Side-chain replacements in an antibody Fv directed at Vibrio TonB

The target was TonB from Vibrio, a protein that transmits energy to outer-membrane transporters. The site lay on an extended stretch near the start of the modelled chain and on neighbouring strands and loops. All structures and effects on binding described here were computed rather than measured, and may be mistaken.

Target sequence: SQGGGAQLAGSGGPTPLATFQPQMPRKAAKAGIEKGVVLLEFTVNARGAVGDIKVLKEQPRRLGLGRAARKTVSKWIFKPKLVDGKPVSSRLSQEIEFSTN

Starting Fv: VH: DVQLQESGPSLVKPSQTLSLTCSVTGDSVSSGLWSWIRKFPGNRLEYMGYVFDEEYIYYNPSLKSRISITRDTSKNQYYLDLNSVTTEDTATYYCANGSLDYWGQGTLVTVSA VL: DIVLTQSPATLSVTPGNSVSLSCRASQSIRSNLHWYQQKSHESPRLLIKYASERVSGIPSRFRGRGRGTRFRLSINSVETEDFGMYFCQQSYYMPYTFGGGTKLEIK

In silico complex, binder last:
Amino acid sequence: SQGGGAQLAGSGGPTPLATFQPQMPRKAAKAGIEKGVVLLEFTVNARGAVGDIKVLKEQPRRLGLGRAARKTVSKWIFKPKLVDGKPVSSRLSQEIEFSTN
Amino acid sequence: DVQLQESGPSLVKPSQTLSLTCSVTGDSVSSGLWSWIRKFPGNRLEYMGYVFDEEYIYYNPSLKSRISITRDTSKNQYYLDLNSVTTEDTATYYCANGSLDYWGQGTLVTVSA
Amino acid sequence: DIVLTQSPATLSVTPGNSVSLSCRASQSIRSNLHWYQQKSHESPRLLIKYASERVSGIPSRFRGRGRGTRFRLSINSVETEDFGMYFCQQSYYMPYTFGGGTKLEIK
Repeated sequence: SQGGGAQLAGSGGPTPLATFQPQMPRKAAKAGIEKGVVLLEFTVNARGAVGDIKVLKEQPRRLGLGRAARKTVSKWIFKPKLVDGKPVSSRLSQEIEFSTN
Repeated sequence: DVQLQESGPSLVKPSQTLSLTCSVTGDSVSSGLWSWIRKFPGNRLEYMGYVFDEEYIYYNPSLKSRISITRDTSKNQYYLDLNSVTTEDTATYYCANGSLDYWGQGTLVTVSA
Repeated sequence: DIVLTQSPATLSVTPGNSVSLSCRASQSIRSNLHWYQQKSHESPRLLIKYASERVSGIPSRFRGRGRGTRFRLSINSVETEDFGMYFCQQSYYMPYTFGGGTKLEIK
């Protein structure tokens, strides 16, 4: 489904313009974490900017992964979805992976 | 057909501000991302940053307190300002779109006393 | 920053022969690796995006492959117009970074 499923940006919806990934937080790296994942839900508005970011899942917790993912995704820019040639707001979910390798 | 063209001085003295203009034709600066990249002697390329609009701007941390990228949608131009330059800022400067598939010709800027 | 290491620094090739250029990333960038050609006195030209997607208008003799940390650009039957510099660039992490380049030259 578009609201919370595996539907990705660019699959009939907004397409990425700048969707760079976060680095592993220093706190998590010092704790020996080599991989992590955060699931986010967010809005791409009609200009292509991101807002209303919710962290749906964070593993491991309490090591800064959710905060880093939110901060990074808040800076993402998309080409917005077009409906009848007009840009519209869209709601997306995205899994953000963290890795030290 | 999108075209980008850099303009500005070719020689700048140390400690001054390097200021360049990118003129865009065939697309609107008000839509999309607009980038600056530089190429040092010896073929090392550095991504400097982009402007999307006045709220969404990226600067390479290596240039943080020295760089400003702005735009003027009425002129269909965007700009690079690099403060407090040294001879190490000598490079060919390119403007490019966000996906880096359209580039200007490049302009060589030499920083010398 | 992600370091992209290109090898070899220089490739000498006789037109008609095939070559392969290497780009290695300091950590995984998945498929977010792009290849550019830059000839003398010209701006960079995008050849391949996302590791393997040839840009419209780029000859089929150019082929990209790879994922993760290791990427290659192949040029089958090199033509005289192919000589010049080749750069890889990653867009997975900010800042975007470029490799040091491979010079493709005649011989």

Residues are numbered sequentially along each chain. HC and LC mark the antibody's heavy and light chains, and residues without a prefix belong to TonB. Initially, the heavy chain met L17, A18, R47, A49 and I77, while the light chain met F20 to Q23 and E97. Each variant was compared with the parent, the best design up to that point.

The first variant was HC F52→W + HC D53→T + LC S28→T. In the parent, HC F52 rested on I77, HC D53 formed a salt bridge with R47, and LC S28 grazed N101. The combination was predicted to be very harmful. No reliable binding arrangement emerged, and the bulkier ring could not be separated from the lost charge or the light-chain replacement as a cause.

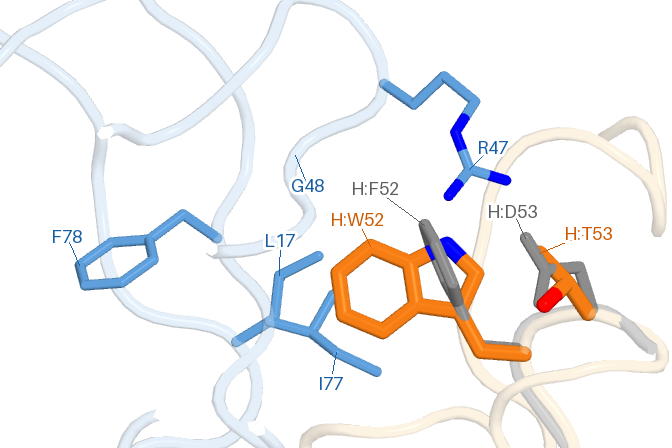
HC F52→W and HC D53→T overlaid on the parent's pose near R47, G48 and I77, with old side chains gray, new ones orange and target residues blue. Dashes in these pictures mark polar contacts in a single prediction; the text follows the consensus of the predictions, so the two can differ.

HC L33→R replaced a leucine in CDR-H1 that lay against L17, A18 and I77. A much weaker binder was expected. The complex could not be modelled with confidence, perhaps because a long, charged side chain was ill suited to this nonpolar patch.

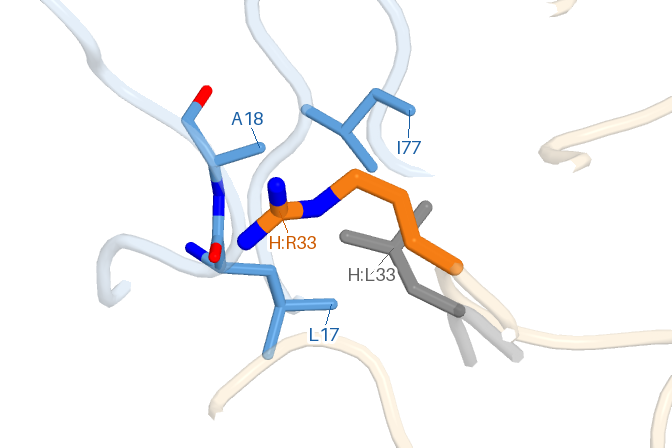
HC L33→R overlaid on the parent's pose, with L17, A18 and I77.

LC Y93→N removed a CDR-L3 ring that covered Q21, P22 and Q23. This was predicted to be strongly harmful, and the Fv found no dependable position. In this parent, asparagine presumably could not make up for the broad surface of the tyrosine.

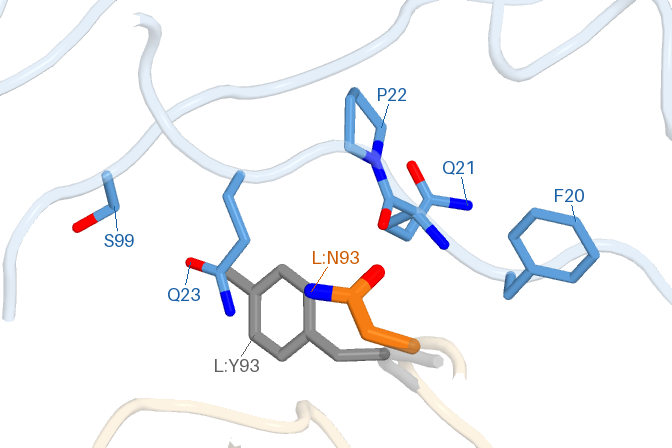
LC Y93→N overlaid on the parent's pose, beside Q21, P22 and Q23.

HC L33→Q put a neutral amide in place of the leucine touching L17, A18 and I77. It was expected to bind far more weakly, and its placement was uncertain. Together with the arginine result, this suggested that the patch disfavored polar groups whether or not they were charged.

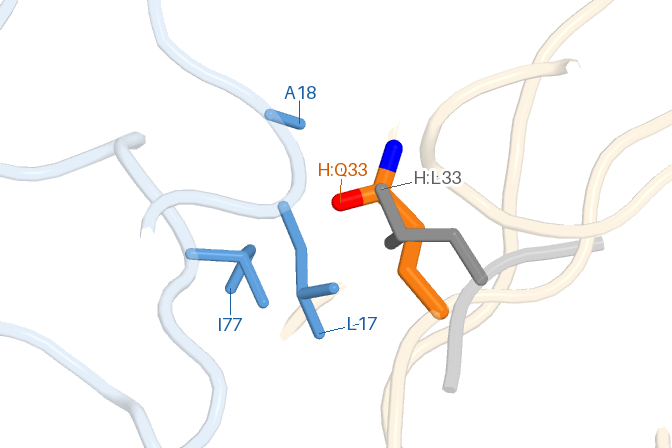
HC L33→Q with L17, A18 and I77.

In HC L33→S + HC F52→Y + LC Y96→I, both heavy-chain residues had contacted I77, the leucine also reaching L17 and A18, which LC Y96 only brushed. The set was predicted to be highly harmful and gave no trustworthy complex. A small polar residue at HC 33 fitted the emerging pattern, although either accompanying replacement could have contributed.

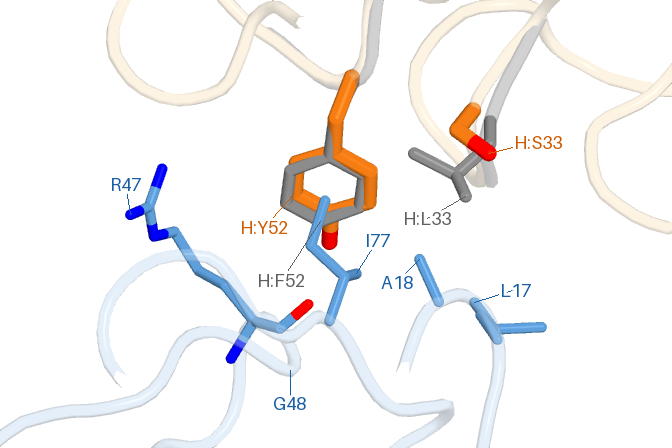
HC F52→Y and HC L33→S overlaid on the parent's pose, near L17, A18, R47 and I77.

LC Q27→L altered a CDR-L1 residue in faint contact with Q23 and the target's tail, S99 to N101. It was predicted to be harmless but no improvement, so the parent stayed. The leucine settled against N101, where contact with the end of the chain was probably worth little.

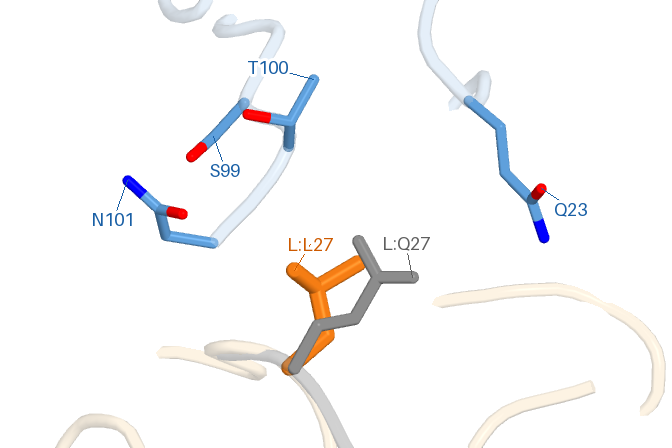
LC Q27→L with Q23, S99, T100 and N101.

LC Y93→D + LC M94→V + LC Y96→F reworked CDR-L3, whose original residues lay respectively on Q21 to Q23, on F20, and lightly on L17 and A18. The variant was expected to be a far weaker binder. With no credible structure to inspect, reduced coverage of F20 to Q23 was only a plausible explanation.

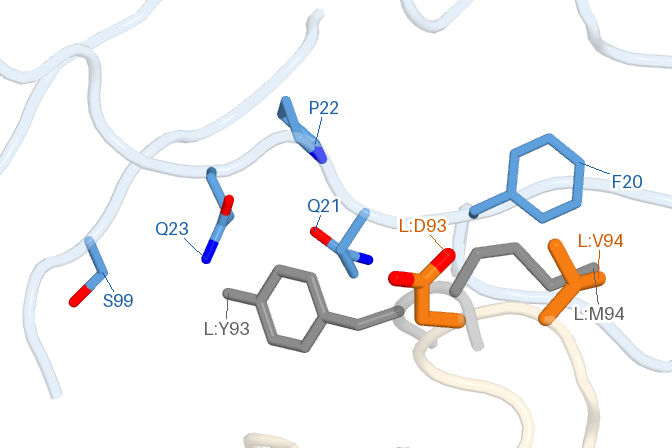
LC Y93→D and LC M94→V with F20, Q21, P22 and Q23.

LC R30→L + LC Y93→N + LC Y96→K replaced the salt-bridge partner of E97, the ring over Q21 to Q23, and the ring skirting L17 and A18. This was predicted to be very helpful, and the variant became the parent. The Fv shifted on the target. LC K96 hydrogen-bonded to the backbone of L17, LC N93 lay against Q21 and bonded to its backbone, and LC L30 just reached G3 and G4.

Elsewhere, LC S91 and LC Y92 gained backbone hydrogen bonds to T19, and HC Y58 met F20. HC L33 lost A18, and LC Y92 lost its main-chain bond to Q21. CDR-L3 thus appeared to grip the exposed backbone of a target strand. No single replacement could be credited, but LC Y93→N, predicted to be harmful alone, evidently depended on its context.

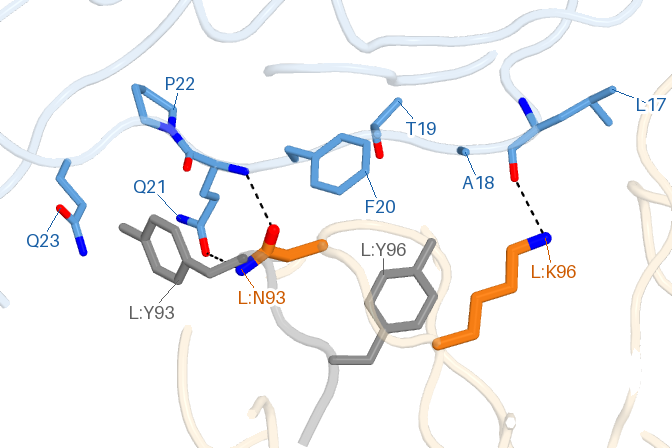
LC Y93→N and LC Y96→K along the target segment from L17 to Q23.

The next variant was HC F52→Y + HC Y58→H + LC N32→L. HC F52 now lay against R47, A49 and I77, HC Y58 against F20, and LC N32 loosely by G4 and A6. Much weaker binding was expected. In a shifted pose, HC Y52 bonded to the backbone of R47 and kept I77 but lost A49, HC H58 retained F20, and LC L32 grazed P16. The new hydrogen bond may not have repaid the disturbed packing.

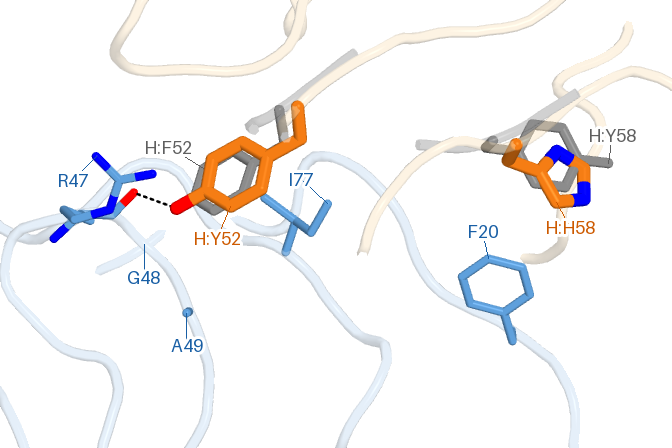
HC F52→Y and HC Y58→H with F20, R47, A49 and I77.

LC K96→S shortened the side chain bonded to the backbone of L17. The replacement was predicted to be severely harmful. Serine made no lasting target contact, and a new contact between LC Y50 and T15 did not compensate. Since only one residue changed, this was good evidence for the lysine, probably because it was long enough to deliver a hydrogen-bond donor to the strand.

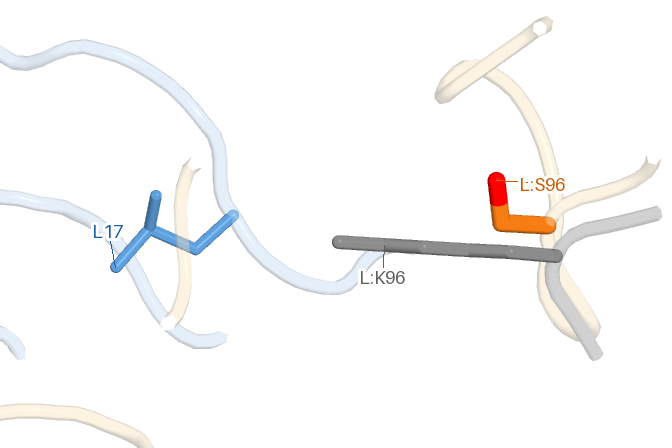
LC K96→S with L17.

HC Y50→N + LC S91→E + LC Y92→F changed a ring lying on A18 and I77 and both residues with backbone bonds to T19, of which LC Y92 also touched Q21. A far weaker binder was expected. The pose moved and HC N50 lost hold of the target, while the T19 bonds survived and LC F92 added a backbone bond to Q21. Loss of the heavy-chain ring was a likely cause, though the added negative charge could also have mattered.

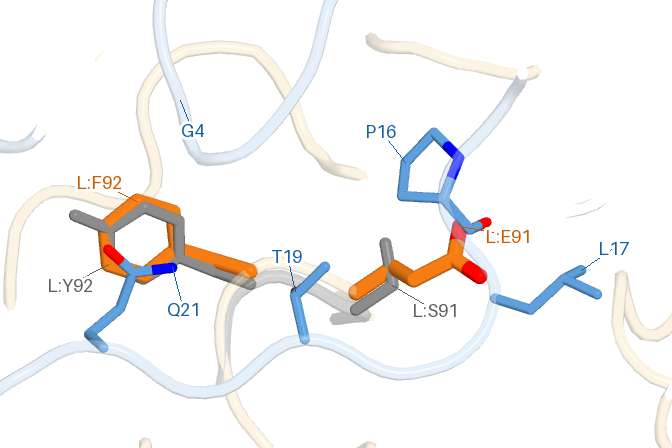
LC Y92→F and LC S91→E with P16, L17, T19 and Q21.

HC D53→F exchanged the salt-bridge partner of R47 for an aromatic residue. Predicted binding was essentially unchanged, and the parent was kept. The ring lay against R47, and HC F52 gained contact with G48. Arginine can accommodate both carboxylates and rings, so one interaction may have substituted for the other.

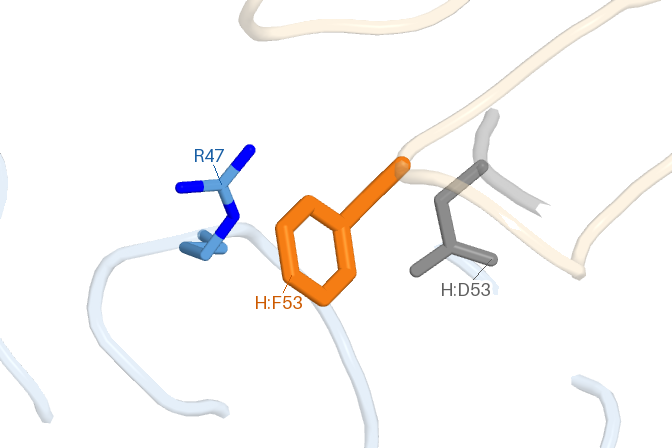
HC D53→F with R47.

HC S31→R lengthened a CDR-H1 residue with no persistent target contact. It was predicted to be harmless, without benefit, and was not retained. The arginine also stayed clear of TonB, which probably explained the tolerance; HC F52 again picked up G48.

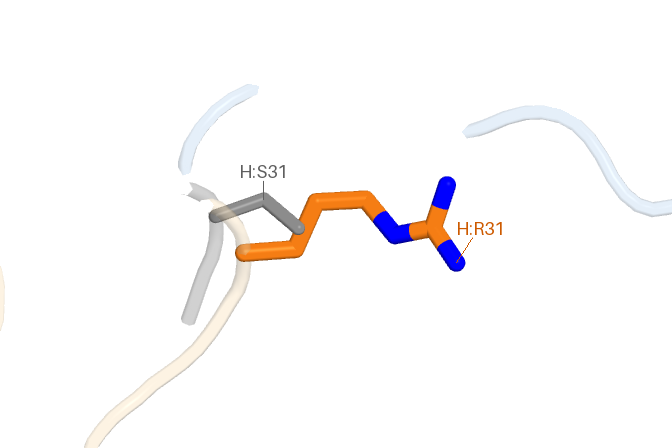
HC S31→R, with no target residue close enough to be drawn.

HC F52→Y + HC Y58→F + LC Y50→K altered the rings on R47, A49 and I77, on F20, and at the fringe of T15 and P16, respectively. Together they were predicted to be very harmful. The Fv shifted, HC F58 kept F20, and LC K50 made no stable contact. HC Y52 again bonded to the backbone of R47 and lost A49, while still touching R47 and I77. The recurrence cast suspicion on its hydroxyl, but this replacement was never tested alone.

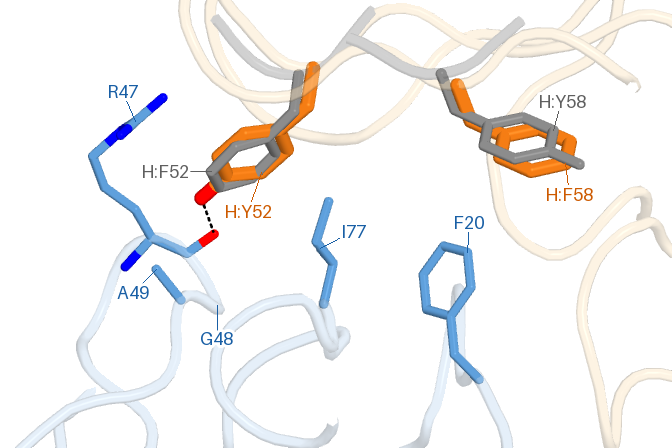
HC F52→Y and HC Y58→F with F20, R47, A49 and I77.

HC Y56→H placed a smaller ring at a CDR-H2 position that now leaned on I77. The variant was expected to be a stronger binder and became the parent. Histidine only skimmed I77, and HC F52 gained G48. That contact had also appeared in variants with no predicted benefit, so the contacts did not account for the improvement.

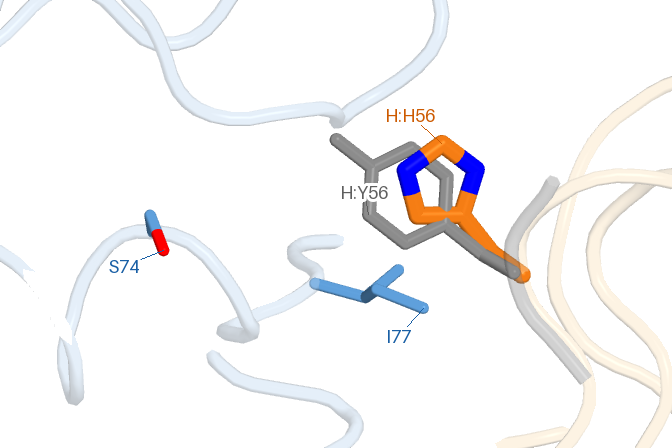
HC Y56→H with S74 and I77.

HC G32→N added a side chain where glycine had made no regular contact. The effect was predicted to be neutral, and the parent remained. Asparagine came only to the edge of L17, probably too lightly to matter.

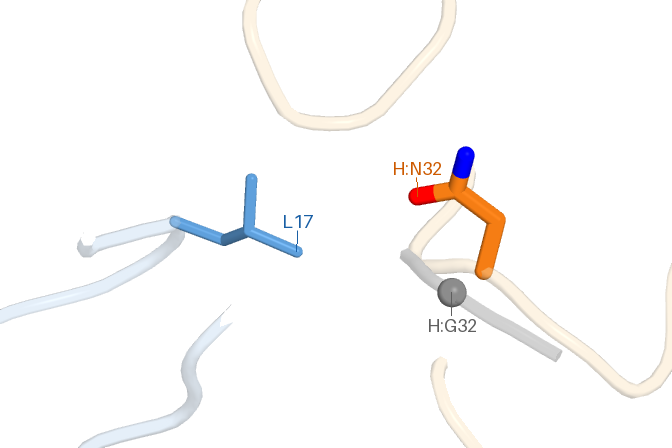
HC G32→N with L17.

HC S99→E changed a CDR-H3 residue in slight contact with L17. The variant was expected to bind about as well as the parent and was not adopted. Glutamate lay against L17 and formed a salt bridge with K79, but the cost of stripping water from the charges may have offset the gain.

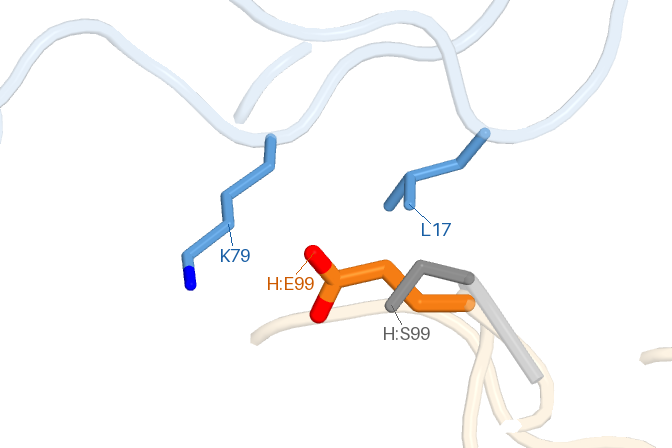
HC S99→E with L17 and K79.

The best design overall carried HC Y56→H + LC R30→L + LC Y93→N + LC Y96→K. It was expected to be a much stronger binder than the starting Fv, and its interface was modelled with confidence.

Final Fv: VH: DVQLQESGPSLVKPSQTLSLTCSVTGDSVSSGLWSWIRKFPGNRLEYMGYVFDEEHIYYNPSLKSRISITRDTSKNQYYLDLNSVTTEDTATYYCANGSLDYWGQGTLVTVSA VL: DIVLTQSPATLSVTPGNSVSLSCRASQSILSNLHWYQQKSHESPRLLIKYASERVSGIPSRFRGRGRGTRFRLSINSVETEDFGMYFCQQSYNMPKTFGGGTKLEIK

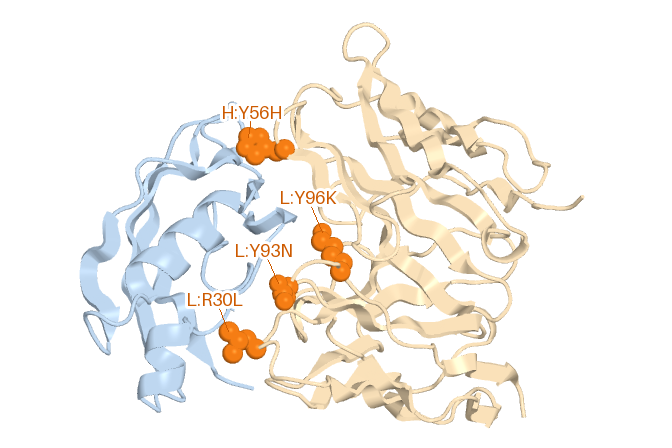
The final complex, with TonB pale blue, the Fv pale orange and side chains that differ from the start as orange spheres.

The predictions favored a binder that hydrogen-bonded to the target backbone from L17 to Q21. The clearest preference was for a long donor, lysine, at LC 96. Alongside it, LC N93 bonded to Q21, and the main chains of LC S91, LC Y92 and LC M94 bonded to T19. Asparagine at LC 93 was favored only in company with LC L30 and LC K96.

The predictions also favored nonpolar cover for the neighbouring side chains: leucine at HC 33 on L17 and I77, HC Y50 on A18 and I77, HC F52 across R47 to A49 and I77, and HC Y58 with LC M94 on F20. Of these, only HC 33 was tested by single replacements. Histidine was preferred to tyrosine at HC 56, while HC 53 accepted either aspartate or phenylalanine against R47.

The changes to avoid were polar residues at HC 33, shortening LC K96 to serine and, less certainly, altering the rings at HC 50 and HC 52. An added contact with the target's tail or a salt bridge to K79 brought no predicted advantage.